A minibinder against translation elongation factor P

Target, elongation factor P from Actinomycetota (possibly a single domain of it): MRTEARKMQFLYADGTDAHFMDSQTYDQLAVPETALAEALKYIRPNEDVDMLYIDDQPSDVQLPASVELEVTQTEPGVRGDTASGGGNKPATVETGATVNVPLFVNIGDRIKVDTRSGSYMSRA

Starting design, a minibinder of 66 residues in three helices: NSPERRRKRRQLIEALLSMYPKAMAQGKKERAKLIKSMKQFVKGIKDPEAKKTGEEMLAELEAVNQ

Predicted complex (target, then binder):
């Protein structure tokens, strides 16, 4: 079994496949979005990632422990947060993913997200 | 025309803008490799405006690489 990592630039996802370009050879790779559905939540467009190859086949994308993402949609911040369970709200980030964030987070904020759990860590 | 479609168009244009200047800065042999890759990318574009932009960039690159 042979393994290696290749530096790939994420180009875009077309609804069926995620498209990458090898950063050194410029060869393109299409991987089914279903195979990378979780990872795609944390890969910004045009960002380089390490693609793990096993026996010359793309197997997985290796992600850093956290990533900074811009919030593109969420309800406006609210005053008077409650501790009783109203402390979080959904936000859409630049990857299209949904992250639950504290009520003080606004559109345009950059947030740090844990790539393993998908949890909000901090404002960046 | 949706917000999501506009986001995807922007992503395609930004990808082209990442590749085009890189190709222009390369020597002839390396530029040819990137032109080949860009052709494959542009062939897959469904958005008419992004595809036209990519085709225009490719025409310029091919002219330079002759």
């Amino acid at each position: 079994m042979r393994t290696e990592a290749r530096k790939m630039q994420f180009l875009y996802a077309d609804g069926t496949d995620a498209h990458f370009m090898d950063s050194q050879t410029y060869d393109q790779l299409a991987v089914p979005e279903t195979a990378l559905a979780e990872a795609l939540k944390y890969i910004r467009p045009n960002e380089d990632v390490d693609m793990l190859y096993i026996d010359d086949q793309p197997s997985d994308v290796q992600l850093p422990a956290s990533v900074e993402l811009e919030v593109t949609q969420t309800e406006p911040g609210v005053r008077g947060d409650t501790a009783s369970g109203g402390g979080n709200k959904p936000a859409t980030v630049e990857t299209g993913a949904t992250v639950n964030v504290p009520l003080f987070v606004n559109i345009g904020d950059r947030i740090k997200v844990d790539t393993r759990s998908g949890s909000y860590m901090s404002r960046a | 025309n949706s917000p999501e479609r506009r986001r995807k168009r922007r992503q395609l244009i930004e990808a082209l803008l990442s590749m085009y200047p890189k190709a222009m800065a390369q020597g002839k042999k390396e530029r040819a490799k990137l032109i080949k890759s860009m052709k494959q990318f542009v062939k897959g574009i469904k958005d008419p405006e992004a595809k036209k932009t990519g085709e225009e960039m490719l025409a310029e690159l091919e002219a330079v690489n002759q």

The site lies mainly on the target's strands and neighbouring loops. From the binder's first helix, Gln11 rests against target Pro45, Leu12 against target Tyr12 and Met19 against target Met21, while Ser18 hydrogen-bonds to target Gln9. From the second helix, Leu34 meets target Met21 and Tyr26, Ser37 hydrogen-bonds to target Tyr26 and Gln28, and Phe41 covers target Leu11 and Tyr12. All structures and outcomes here are computed predictions, with no binding measured. Each candidate is made from the working design, the best so far, and compared with it.

The first candidate has alanine in place of Gly54 and phenylalanine in place of Glu60, and the pair is expected to reduce affinity. Both positions are in the binder's third helix and have no lasting contact with the target beforehand. The candidate cannot be placed reliably on the target, and the contacts do not explain why. The starting design stays.

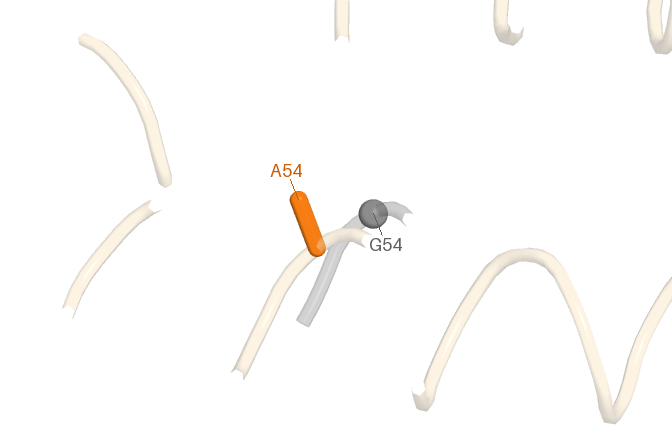
Alanine in place of binder Gly54, with no target residue near enough to draw; close-ups show old side chains in gray, new ones in orange and target residues in blue. Here and below, any dashes link polar atoms that lie close in one sampled model; only those that persist from model to model count as bonds in the text.

Leucine in place of both Lys8 and Lys22, in the binder's first helix, is expected to enhance affinity greatly. Lys8 only grazes target Asp14, whereas Leu8 lies against target Tyr12, whose ring plausibly suits a nonpolar neighbour. Position 22 trades a faint contact with target Gln9 for one with target Tyr26. Binder Arg7 also settles against target Thr95 and Gly96, and binder Arg10 forms a salt bridge with target Glu94. Neither mutation can be credited alone, and both enter the working design.

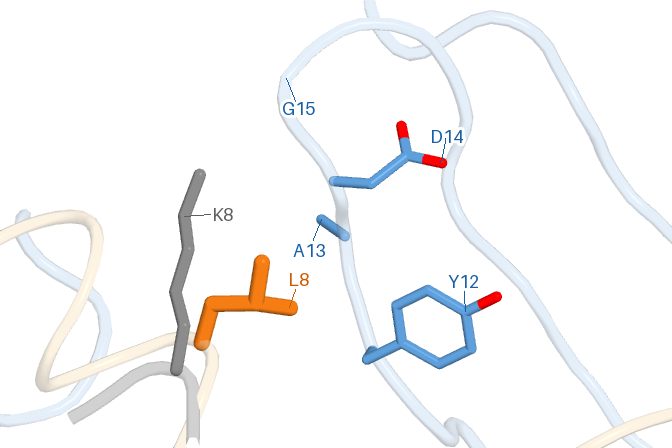
Leucine in place of binder Lys8, with target Tyr12, Ala13, Asp14 and Gly15.

With glutamate in place of Gln40, in the binder's second helix, a large reduction in affinity is expected. The glutamine rests against target Gln28, but the glutamate keeps no stable contact, and binder Arg7 and Arg10 lose their partners too. The two side chains are nearly the same shape, so the negative charge is the likely cause. Gln40 stays.

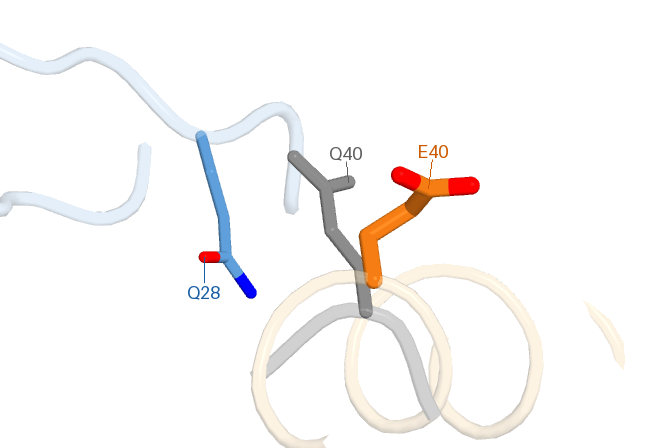
Glutamate in place of binder Gln40, with target Gln28.

The next candidate puts serine in place of Lys33 and methionine in place of Gln40, which is expected to reduce affinity sharply. In the second helix, the long lysine lies along target Tyr26, which serine scarcely reaches, and methionine does not hold target Gln28. Binder Phe41 picks up that residue, but the first helix loses contacts with target Phe10, Glu94 and Thr95. Either mutation could be responsible, and neither is kept.

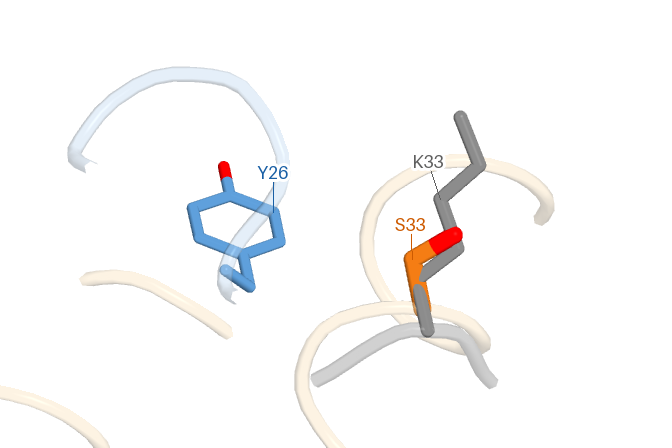
Serine in place of binder Lys33, with target Tyr26.

Methionine in place of Leu8, alanine in place of Leu22, methionine in place of Phe41 and glutamine in place of Asn65 are together expected to enhance affinity. Binder Met8 keeps target Tyr12 and extends to target Ala13 and Asp14, perhaps because it is longer and more flexible than leucine. Binder Met41 holds target Tyr12 but, in this candidate, not target Leu11. Ala22 gives up a faint contact with target Tyr26, and position 65, in the third helix, stays out of the interface. All four are carried forward, their separate contributions unknown.

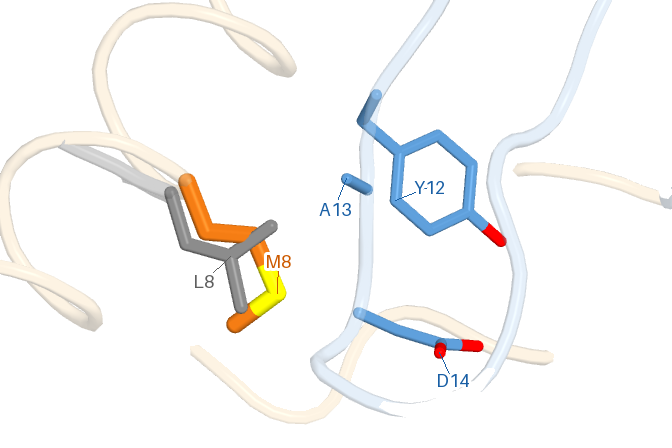
Methionine in place of binder Leu8, with target Tyr12, Ala13 and Asp14.

Glutamate in place of Pro3, in the binder's first helix, and serine in place of Gln26, in a binder loop, are expected to reduce affinity greatly. Neither position engages the target before or after. The backbone of binder Ala15 gains a hydrogen bond to target Asn46, while contacts with target Ala13, Glu94 and Thr95 disappear. The effect seems indirect, possibly a shift of the first helix, and the candidate is set aside.

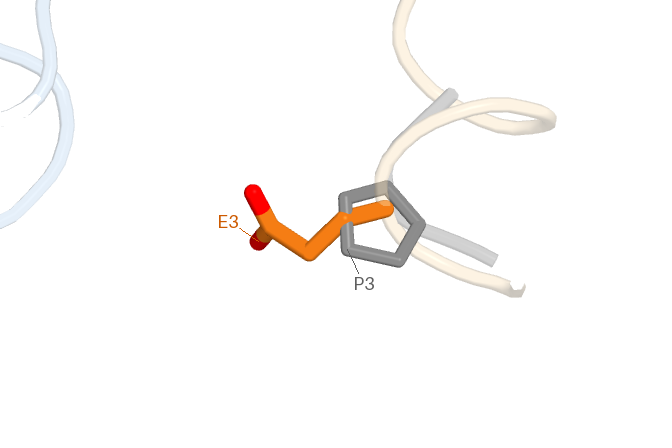
Glutamate in place of binder Pro3, with no target residue close enough to show.

Aspartate in place of Ser37 brings a large expected reduction in affinity. This second-helix serine sits against target Tyr26, hydrogen-bonds to its backbone, and bonds to target Gln28 through both side chain and backbone. With aspartate, no dependable bound arrangement emerges. A larger, charged group that cannot donate a hydrogen bond as the hydroxyl does probably fits this close spot poorly. The serine is retained.

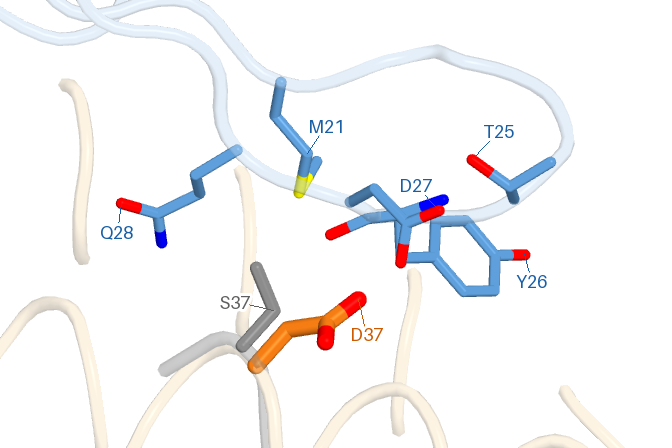
Aspartate in place of binder Ser37, laid onto the working design's pose, with target Met21, Thr25, Tyr26, Asp27 and Gln28.

Isoleucine in place of Leu12, in the binder's first helix, is expected to enhance affinity. Both side chains lie against target Tyr12, and binder Met8 loses its contact with target Ala13, so the contacts do not account for the gain. Isoleucine branches nearer the backbone and may simply fit the ring better. It joins the working design.

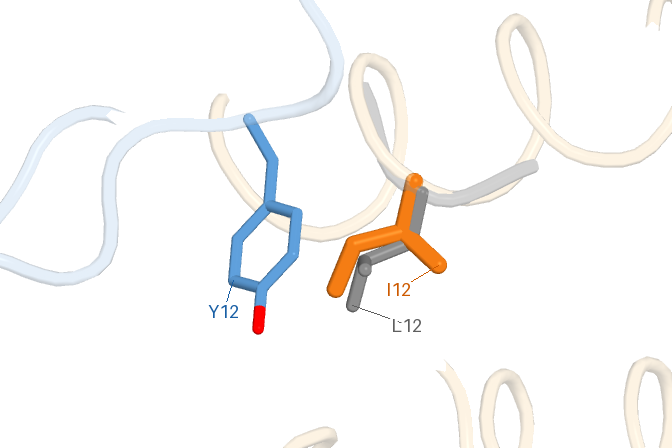
Isoleucine in place of binder Leu12, with target Tyr12.

A candidate with glutamate in place of Ala15 is expected to have greatly reduced affinity. The alanine's methyl group, on the first helix, sits against target Leu11, whereas the glutamate version finds no convincing position on the target. There is probably too little room for a long charged side chain against this nonpolar surface. Alanine stays.

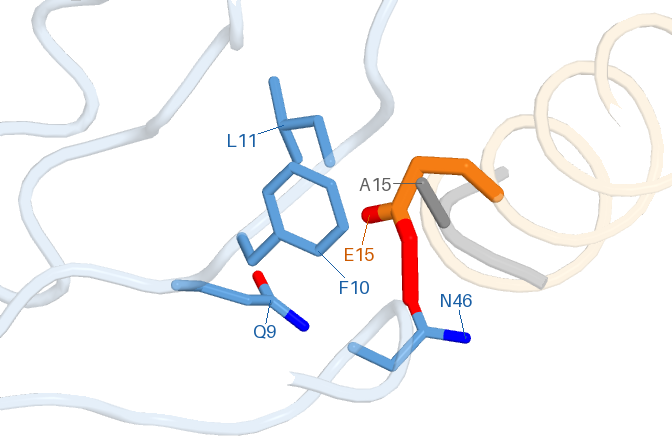
Glutamate in place of binder Ala15, with target Gln9, Phe10, Leu11 and Asn46.

Leucine in place of Ile12, isoleucine in place of Met19, alanine in place of Pro21 and valine in place of Ile45 are jointly expected to reduce affinity. Binder positions 12 and 19 still meet target Tyr12 and Met21 respectively, position 21 remains free, and loop position 45 loses a marginal contact with target Tyr12. Elsewhere, binder Met8, Arg10 and Glu14 part from target Tyr12, Glu94 and Pro45 respectively. The return to leucine undoes an earlier gain and may explain some of the loss. None is kept.

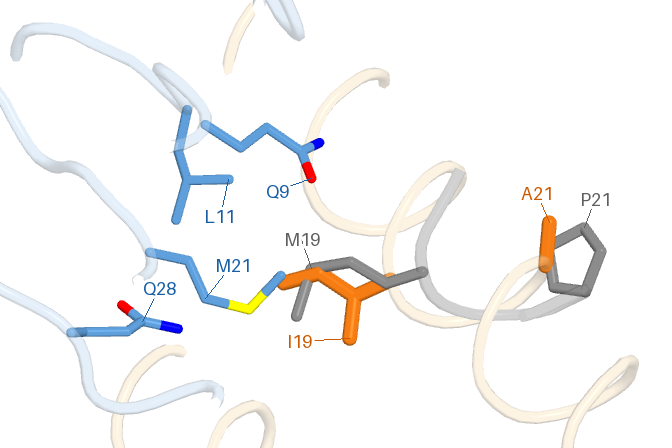
Isoleucine in place of binder Met19 and alanine in place of binder Pro21, with target Gln9, Leu11, Met21 and Gln28.

With leucine in place of both Gln11 and Met19, in the first helix, affinity is expected to fall steeply. In the working design, Gln11 nestles among target Phe10, Tyr12 and Pro45 and hydrogen-bonds to the backbone of target Ala13. Leucine cannot make that bond and retains only target Pro45. Binder Leu19 keeps target Met21 and adds target Leu11, and binder Ser18 leans on target Asn46, but binder Arg7 loses its contacts and binder Met8 leaves target Tyr12. Both mutations are dropped.

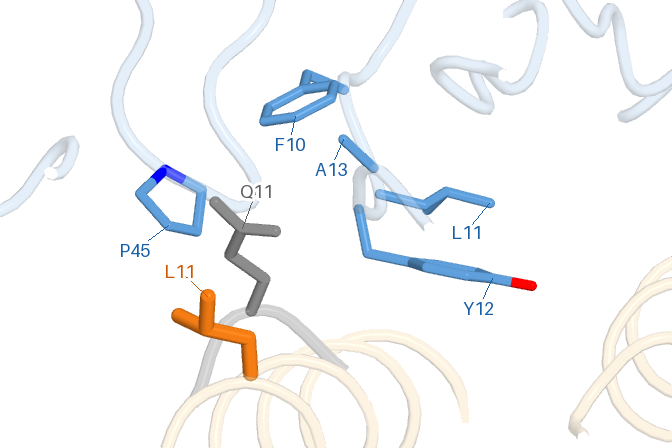
Leucine in place of binder Gln11, with target Phe10, Leu11, Tyr12, Ala13 and Pro45.

Lysine in place of Gln11, on its own, is expected to reduce affinity greatly. The lysine only brushes target Leu11 and Tyr12, and the bond to target Ala13 is gone. Binder Arg7, Met8 and Ser18 change as in the previous candidate. That nonpolar and charged replacements give the same pattern suggests the neutral amide helps seat this end of the helix. The glutamine remains.

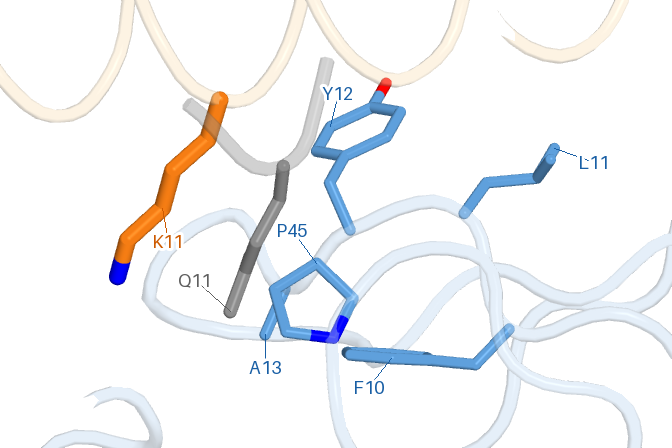
Lysine in place of binder Gln11, with target Phe10, Leu11, Tyr12, Ala13 and Pro45.

In the second helix, asparagine in place of Lys33 with phenylalanine in place of Leu34 is expected to reduce affinity. Both positions keep target Tyr26, and position 34 keeps target Met21. Contacts with target Ala13 and Asn46 appear, but binder Gln40 leaves target Gln28, and target Glu94 loses its salt bridge and lies near the like charge of binder Glu14. The bulkier ring may shift the binder, though it is not tested alone. The working design is unchanged.

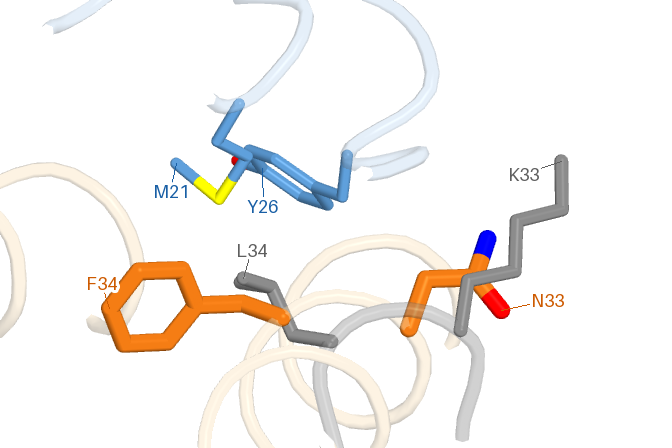
Phenylalanine in place of binder Leu34 and asparagine in place of binder Lys33, with target Met21 and Tyr26.

Tyrosine in place of Arg10, in the first helix, is expected to reduce affinity by a wide margin. The salt bridge with target Glu94 gives way to a contact with target Pro45, which binder Gln11 then loses. A neutral ring on the proline apparently cannot make up for the charge pair and the disturbed glutamine. Arginine is retained.

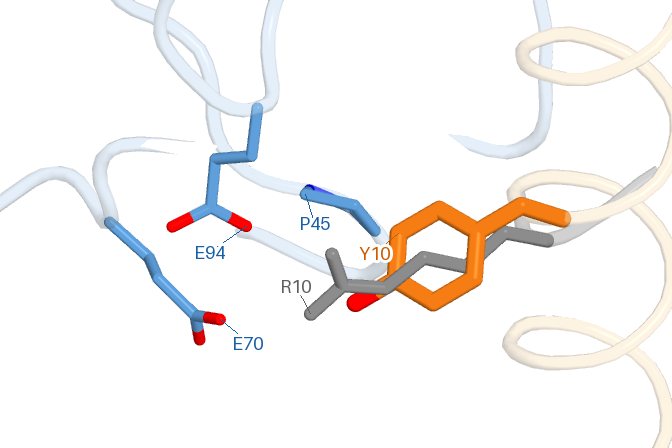
Tyrosine in place of binder Arg10, with target Pro45, Glu70 and Glu94.

Another candidate combines leucine in place of Ile12, phenylalanine in place of Met19, tyrosine in place of Glu30 and methionine in place of Ile45, and its expected affinity is much reduced. Beforehand, binder Ile12 rests on target Tyr12, which binder Ile45 skims, binder Met19 meets target Met21, and binder Glu30 lies against and hydrogen-bonds to target Tyr26. Afterwards the complex is too uncertain to read. The new rings may crowd the interface, but no single cause can be assigned, and nothing is carried forward.

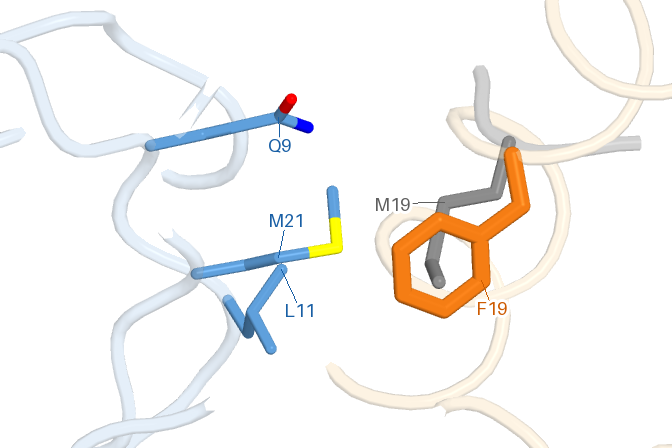
Phenylalanine in place of binder Met19, with target Gln9, Leu11 and Met21.

Leucine in place of Met8, arginine in place of Lys33, glutamate in place of Gln40 and phenylalanine in place of Met41 are expected to reduce affinity greatly. Binder Leu8 keeps target Tyr12 but loses target Asp14, Arg33 adds target Thr25 to target Tyr26, and Phe41 covers target Leu11 and Tyr12 as the methionine now does. Glu40 loses target Gln28, and binder Arg7 and Arg10 disengage, although binder Glu14 gains a backbone hydrogen bond to target Asn46. The losses resemble those from Glu40 alone, making it a likely contributor. The candidate is set aside.

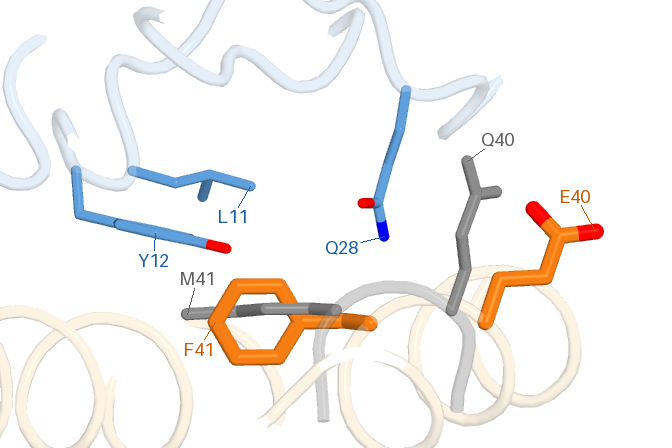
Phenylalanine in place of binder Met41 and glutamate in place of binder Gln40, with target Leu11, Tyr12 and Gln28.

The best design overall has methionine in place of Lys8, isoleucine in place of Leu12, alanine in place of Lys22, methionine in place of Phe41 and glutamine in place of Asn65. Its interface is predicted with confidence, and the mutations together are expected to enhance affinity greatly over the start.

Best design: NSPERRRMRRQIIEALLSMYPAAMAQGKKERAKLIKSMKQMVKGIKDPEAKKTGEEMLAELEAVQQ

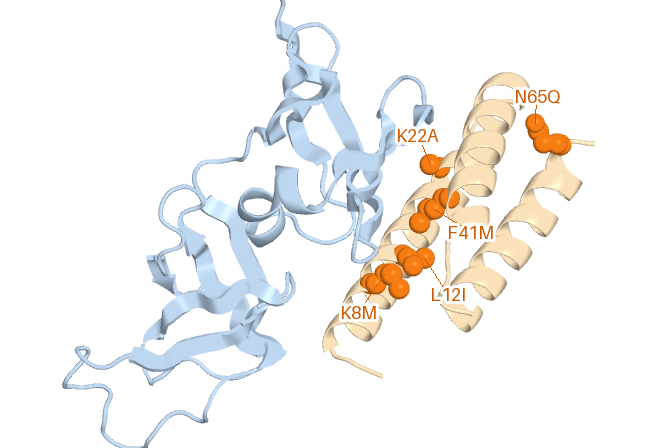
The whole complex, with the target in pale blue, the binder in pale orange and side chains that differ from the start as orange spheres.

The predictions favor a binder that covers target Leu11, Tyr12, Met21 and Tyr26 with nonpolar side chains: methionine at binder positions 8, 19 and 41, isoleucine at 12, a small alanine at 15 and leucine at 34. Of these, only positions 12 and 15 are tested singly. Among polar residues they favor glutamine at 11 for the backbone of target Ala13, serine at 37 for target Tyr26 and Gln28, glutamine at 40 for target Gln28 and arginine at 10 for target Glu94. Binder Arg7 on target Thr95 and Gly96, and binder Glu30 and Lys33 on target Tyr26, extend the interface. The predictions argue against acidic residues at binder positions 15, 37 and 40, against giving up the amide at 11 or the positive charge at 10 and, less certainly, against aromatic rings at 19, 30 and 34.